User: The target is the MalT-like TPR region domain-containing protein from Hungatella hathewayi.

Target sequence: MSLSNRLIQQYQNSMTTNHSVFREVLKMTEECLTLAEHEFEKKGAVYMSLGNLYVTVEDWKKALEYFKLAKKQFTISNSRYLESAEMAIGIYENY

Starting minibinder sequence: MSERRKRKLYRVLRESGLSEEEARELVEALDFVSGDIGKIVFIVYYALAGNVPAKKVLEAIDILLEEED

Predicted complex (target, then binder):
């Protein structure tokens, strides 16, 4: 396993086993959303991050809510990442 | 990633207080992660673990969202 794969696995494990770390990451992303309020593509990227964070803790309902918010931001900004949000919605909508 | 994008990310990470080794390793890890959205998710988590401020995280996201020439 490469170093980068190991770091990714470690981050995912920390999120599922340490609620304090998860809560701190949520706080960071909320600060990012505040600072990026009018930068729609960047806001959409932060919403994608939030969606993925909730996937790691198996909160499918919240994950889906954030992916839909990301889609809204990417639609407004005509972002090339709109399809990424749509794919995430399709994956998780029936979880 | 382009060398230009790697240098920009490295600089932002060093400005955030990461050591030369930490910044280099994080940029290398980001290069391995597939897709810009995946890299953004990874940087948000790793940045918090390294006490990187939200403003610097947003600078890194800006770099990852740029279209490369």
């Amino acid at each position: 396993m490469s170093l980068s794969n190991r770091l990714i696995q470690q981050y995912q494990n920390s999120m599922t086993t340490n609620h304090s770390v998860f809560r701190e990451v949520l706080k960071m992303t909320e600060e990012c959303l505040t600072l990026a309020e009018h930068e729609f593509e960047k806001k959409g990227a932060v919403y994608m991050s939030l969606g993925n964070l909730y996937v790691t803790v198996e909160d499918w309902k919240k994950a889906l809510e954030y992916f839909k918010l990301a889609k809204k931001q990417f639609t407004i900004s005509n972002s090339r990442y709109l399809e990424s949000a749509e794919m995430a919605i399709g994956i998780y909508e029936n979880y | 990633m382009s060398e230009r994008r790697k240098r920009k990310l490295y600089r932002v990470l060093r400005e955030s207080g990461l050591s030369e080794e930490e910044a280099r390793e994080l940029v290398e890890a980001l290069d391995f992660v597939s897709g810009d959205i995946g890299k953004i998710v990874f940087i948000v988590y790793y940045a918090l673990a390294g006490n990187v401020p939200a403003k610097k995280v947003l600078e890194a996201i800006d770099i990852l969202l740029e279209e490369e020439d």

Advisor: All structures here, and all verdicts on whether binding rises, falls or holds, are computed rather than measured.

User: How is the binder mutant Val41Met + Lys55Ser predicted to fare against the starting design?

Advisor: It fares better and becomes the baseline. In the binder's third helix, Val41 rests against target Ser49 and Asn52. The longer, flexible methionine keeps Ser49, leaves Asn52 and reaches Tyr11, Thr29 and Leu50. Binder position 55 only grazes target Leu35 with either side chain. The wider hydrophobic contact at 41 is the likelier cause, though the swaps come together.

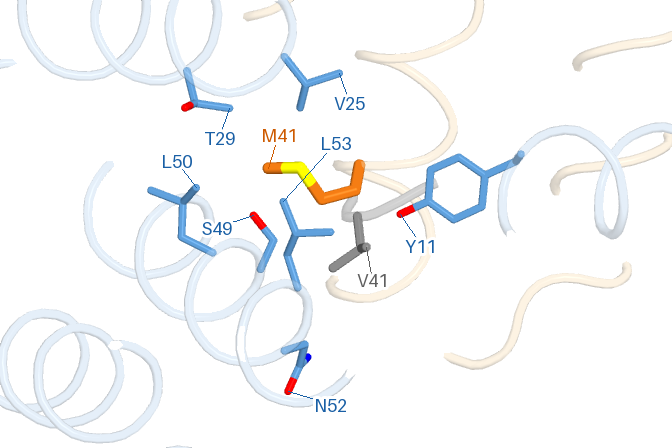
Val41Met, with the old side chain gray, the new one orange and target residues, including Tyr11, Thr29, Ser49 and Leu50, blue. Only one of the repeated predictions is pictured each time, with dashes for its possible hydrogen bonds; the text counts only contacts that most of the models share.

User: Is predicted binding worse or better with Leu48Val + Leu65Asp?

Advisor: Much worse, so the baseline stays. Binder Leu48, in the third helix, lies against target Glu24, Val25 and Met28, while Leu65, in the fourth, covers target Lys42, Ala45 and Tyr81. The mutant has no reliable modelled placement, so its contacts are unknown. Valine may be too short, and aspartate may put a charge where a nonpolar surface is needed.

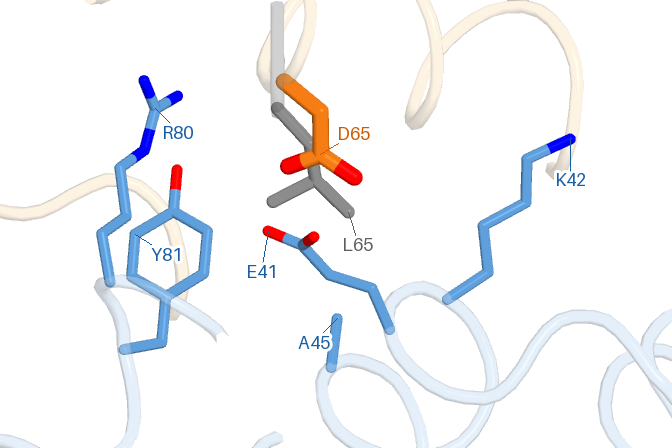
Leu65Asp beside target Lys42, Ala45, Arg80 and Tyr81.

User: Should we expect tighter or looser binding after Leu48Met + Glu67Asp?

Advisor: Looser, by the prediction. Binder Met48 keeps target Glu24 but loses Val25 and Met28. In the binder's tail, the shorter Asp67 retains the salt bridge to target Arg80 without glutamate's packing against it. Binder Ile40 also loses target Ala45 and Ser49. Both swaps preserve the general chemistry, so poorer shape matching probably explains the decline.

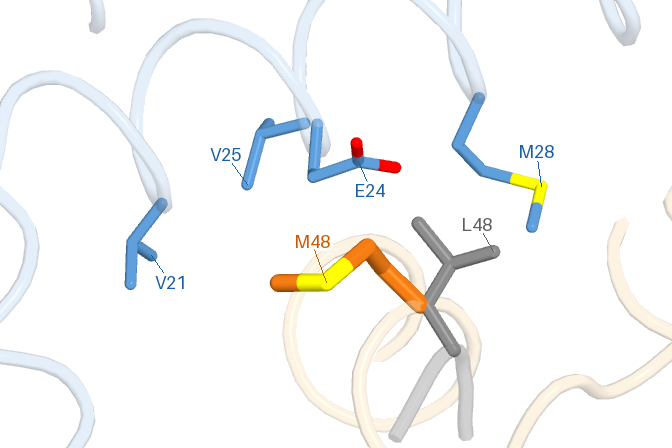
Leu48Met near target Glu24, Val25 and Met28.

User: Is Ala29His + Glu66Gln predicted to bind worse than the baseline?

Advisor: Yes, worse. Ala29, in the binder's second helix, sits against target Ser4 and Leu7. Histidine keeps Ser4 and trades Leu7 for Asn5 and Ile8, while binder Phe32 and Val33 lose target Ser4 and Ile8, respectively. The ring may crowd out its neighbours. Binder position 66 hardly meets target Arg80 either way, although removing a negative charge nearby could also matter.

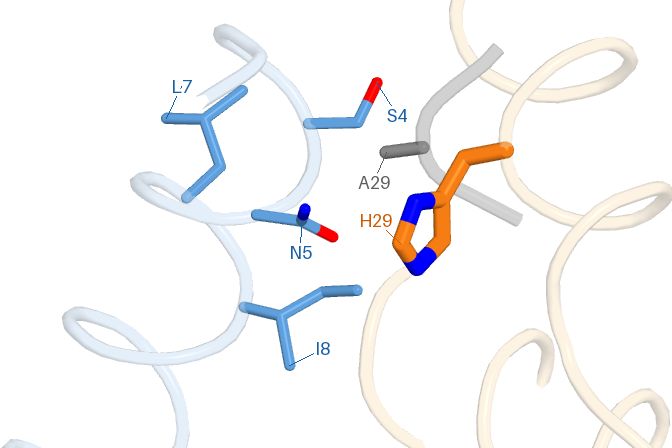
Ala29His with target Ser4, Asn5, Leu7 and Ile8.

User: How does Ile37Gln + Ile40Leu compare with the baseline?

Advisor: It is predicted to fare far worse. Ile37, early in the binder's third helix, contacts target Ala45, Met48, Ser49 and Tyr81. Glutamine exchanges all of that for a hydrogen bond to target Asn52. Binder Leu40 keeps target Ala45 but drops Ser49, and the whole binder shifts. The new polar bond apparently cannot repay the lost packing.

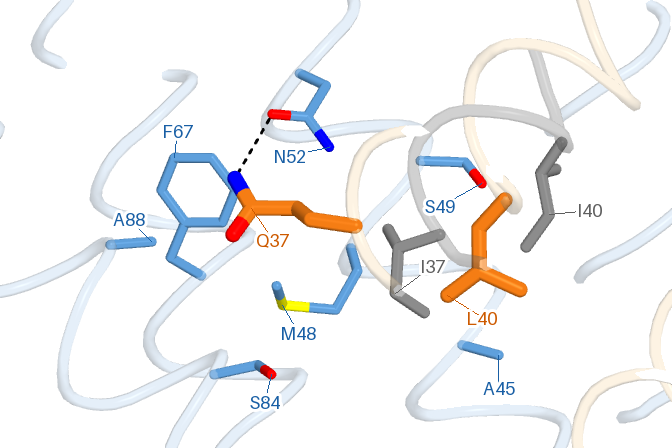
Ile37Gln + Ile40Leu near target Ala45, Met48, Ser49 and Asn52.

User: Is binding expected to be worse or better with Val44Leu + Pro53Phe?

Advisor: Much worse in the prediction. Binder Val44, midway along the third helix, fits against target Val25, Met28 and Thr29; leucine retains only Thr29. Pro53, in the following loop, brushes target Met28, and phenylalanine finds no lasting contact. The larger leucine may not fit, or losing proline's rigidity may unsettle the loop.

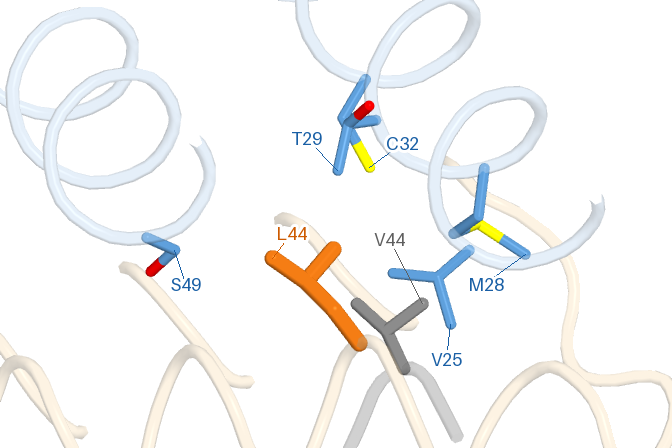
Val44Leu beside target Val25, Met28 and Thr29.

User: Tighter or looser predicted binding after Met41Leu + Leu65Tyr?

Advisor: Far looser. No dependable bound arrangement emerges, so the explanation is tentative. Branched leucine may not follow binder Met41's path among target Tyr11, Thr29, Ser49 and Leu50. Tyrosine may be too bulky for binder Leu65's place against target Lys42, Ala45 and Tyr81. Either swap could be responsible.

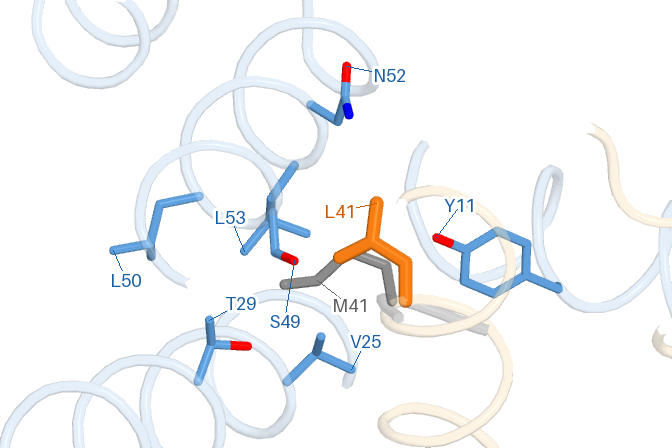
Met41Leu among target Tyr11, Thr29, Ser49 and Leu50.

User: Is the Ile37Phe + Tyr46Phe mutant expected to bind worse than the baseline?

Advisor: No, it is predicted to bind better, and it becomes the baseline. Binder Phe37 keeps isoleucine's partners, reaches target Phe74 and adds a backbone hydrogen bond with target Ser49. Binder Met41 gains target Met15 and Leu53 while leaving Thr29. Further along the helix, Phe46 still leans on target Leu7 but lacks tyrosine's hydrogen bonds to Gln10 and the Leu7 backbone. The ring at 37 plausibly fills its hydrophobic site well enough to outweigh that loss.

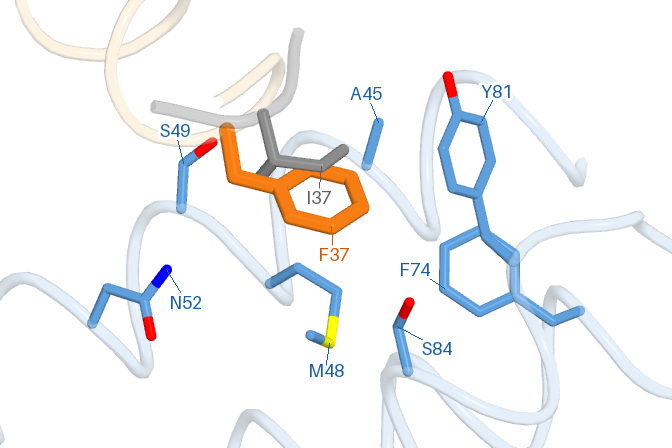
Ile37Phe with target Ala45, Met48, Ser49, Phe74 and Tyr81.

User: How does Phe42Met + Phe46Arg fare in the predictions?

Advisor: About equally, so the baseline stands. In the binder's third helix, Met42 covers target Leu7, Ile8 and Tyr11 just as phenylalanine does. Arg46 still contacts target Leu7, presumably through the nonpolar part of its side chain. With these contacts preserved, neither position seems to demand a ring.

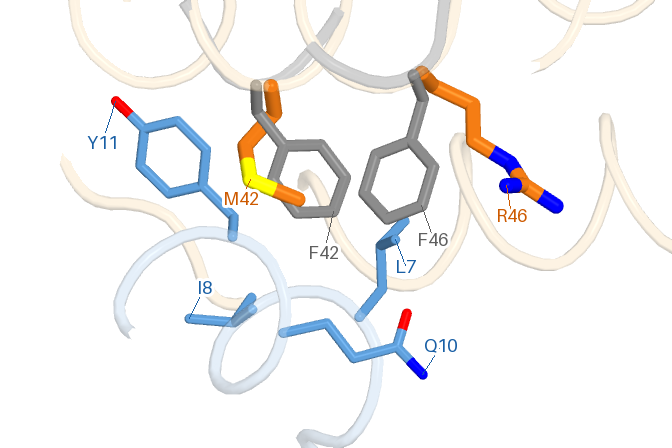
Phe42Met + Phe46Arg beside target Leu7, Ile8 and Tyr11.

User: Is modelled binding worse or better with Phe46Tyr + Ser55Lys?

Advisor: Better, making this the baseline. Both swaps restore starting residues. Binder Tyr46 keeps the packing on target Leu7 and regains the hydrogen bond to its backbone, while binder Lys55, like serine, scarcely reaches target Leu35. The restored hydroxyl is the more visible explanation, but a contribution from lysine cannot be excluded.

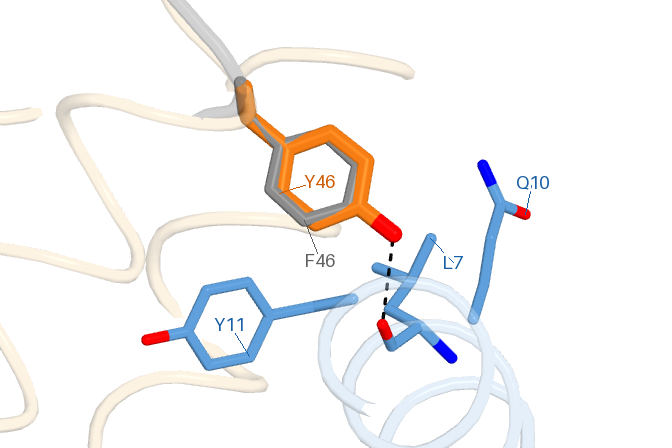
Phe46Tyr near target Leu7, Gln10 and Tyr11.

User: Tighter or looser binding after Glu25Met + Leu58Ala?

Advisor: Neither, really, as predicted, and the baseline is kept. Position 25, in the binder's second helix, touches target Leu3 with either residue. In the fourth helix, Leu58 contacts target Cys32, Leu35, Ala36 and Lys42, whereas alanine has only a backbone hydrogen bond with Lys42. Binder Ile61 picks up target Cys32, perhaps compensating, but the contacts do not fully explain why so much packing is dispensable.

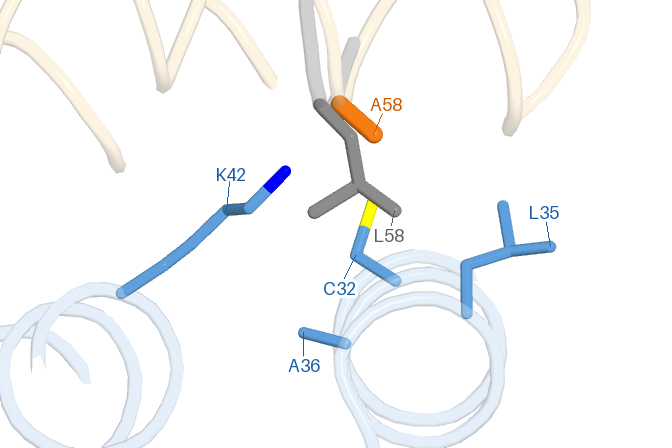
Leu58Ala with target Cys32, Leu35, Ala36 and Lys42.

User: Is Glu25Tyr + Met41Ala predicted to bind worse than the baseline?

Advisor: Yes, far worse. Binder Tyr25 keeps target Leu3 and adds a backbone hydrogen bond with Ser4. Binder Met41 spans target Tyr11, Met15, Ser49, Leu50 and Leu53, of which alanine keeps only Leu53. Emptying that largely hydrophobic space is the probable cost, though the tyrosine is not tested alone.

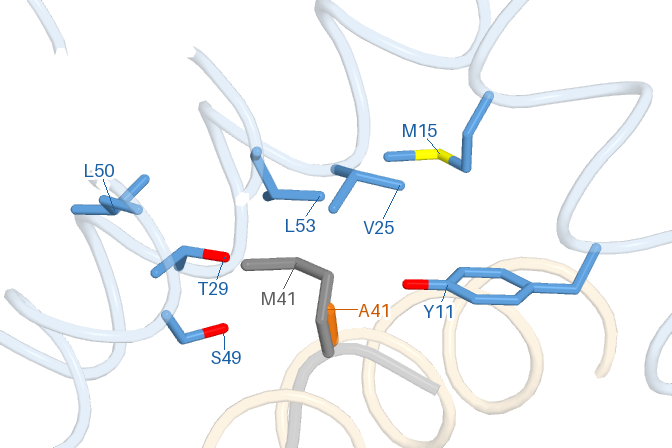
Met41Ala among target Tyr11, Met15, Ser49, Leu50 and Leu53.

User: How does Leu26Phe + Ile61Met fare against the baseline?

Advisor: It is predicted to fare worse. Leu26, in the binder's second helix, just skims target Leu7, and phenylalanine makes no consistent contact. Binder Met61 keeps isoleucine's contact with target Lys42 and adds Cys32 and Val46, while binder Phe32 loses target Ser4 and binder Val57 loses target Met28. The contacts give no clear explanation; either swap might disturb the binder's own packing.

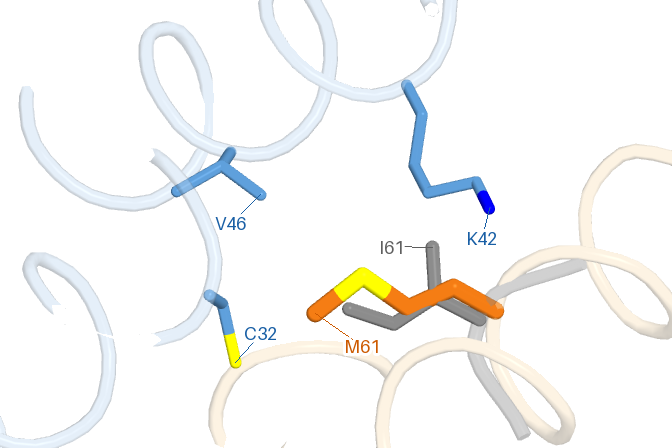
Ile61Met beside target Cys32, Lys42 and Val46.

User: Is predicted binding worse or better with Met41Val + Tyr45Leu?

Advisor: Much worse. Binder Val41 holds only target Ser49. One helical turn away, Tyr45 lies against target Tyr11, Ser14, Met15 and Val21 and hydrogen-bonds to Ser14. Leucine touches just Tyr11 and Val25 and has no hydroxyl to offer. Binder Tyr46 also loses its hydrogen bond to target Leu7. Shrinking both side chains probably leaves the middle of the interface underfilled.

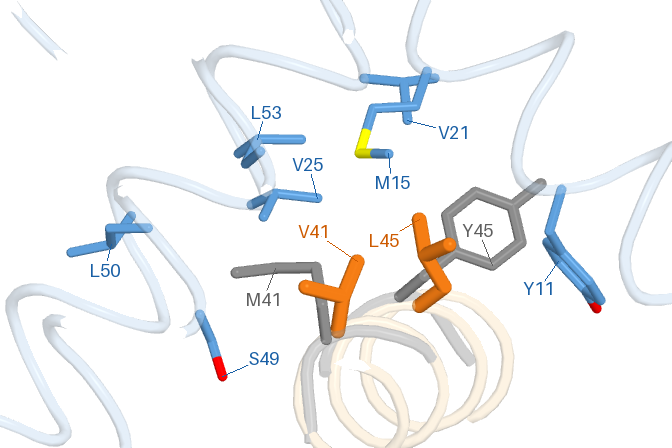
Met41Val + Tyr45Leu near target Tyr11, Met15, Val21, Ser49 and Leu50.

User: Should binding be tighter or looser after Leu65His + Glu67Gln?

Advisor: Far looser, according to the prediction. Binder His65 keeps target Tyr81 and the backbone hydrogen bond with Arg80 but loses Lys42 and Ala45. Binder Gln67 still touches target Arg80 but, being neutral, cannot form the salt bridge. Binder Leu58 and Ile61 also lose target Lys42. Lost packing and lost charge pairing may both loosen this end of the binder.

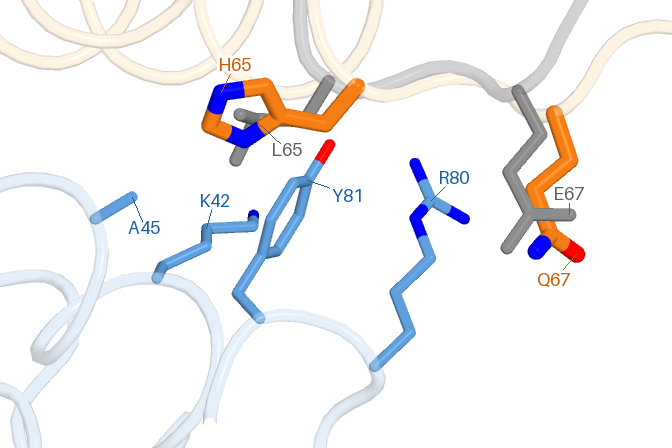
Leu65His + Glu67Gln with target Lys42, Ala45, Arg80 and Tyr81.

User: Is Phe37Thr + Phe42Arg expected to bind worse than the baseline?

Advisor: Yes, far worse, and the predicted placement is too uncertain to read contacts from. Small, polar threonine is unlikely to fill binder Phe37's site among target Ala45, Met48, Phe74 and Tyr81. Arginine at binder position 42 would bring a charge to target Leu7, Ile8 and Tyr11, where uncharged methionine is tolerated. Either change could be enough.

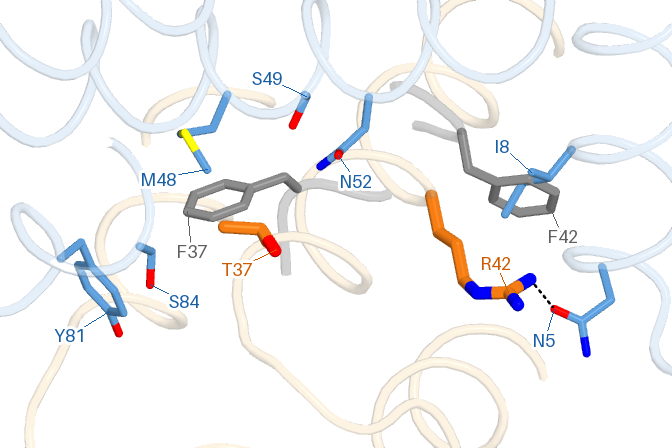
Phe37Thr + Phe42Arg near target Ile8, Met48, Ser49 and Tyr81.

User: Which design is best overall, and what does this target want from a binder?

Advisor: The best is the baseline reached with Phe46Tyr + Ser55Lys. It differs from the start only by Ile37Phe + Val41Met and is predicted to bind far better, with a confidently modelled interface.

Final sequence: MSERRKRKLYRVLRESGLSEEEARELVEALDFVSGDFGKIMFIVYYALAGNVPAKKVLEAIDILLEEED

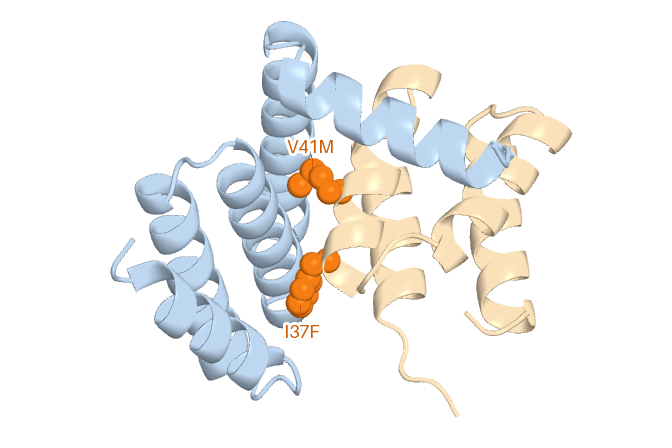
The final complex, with the target pale blue, the binder pale orange and the Ile37Phe and Val41Met side chains as orange spheres.

The predictions favor a largely hydrophobic face on the binder's third helix. Position 37 suits phenylalanine, reaching target Met48, Phe74 and Tyr81, and position 41 suits long, flexible methionine between target Tyr11, Met15, Leu50 and Leu53. Tyrosines at binder 45 and 46 combine packing with hydrogen bonds to target Ser14 and the Leu7 backbone. Binder position 42 accepts phenylalanine or methionine, while Ile40, Val44 and Leu48 appear best retained.

At the edges, the predictions favor a small binder residue at 29, leucine at 65 against target Ala45 and Tyr81, and glutamate at 67 paired with target Arg80. Binder Leu58 seems less essential than its contacts suggest.

The changes to avoid are polar residues at binder 37, shorter or branched ones at 41, a charge at 42, extra bulk at 29 or 44, and polar or aromatic replacements at 65. Because the swaps come in pairs, these preferences for single positions remain inferences.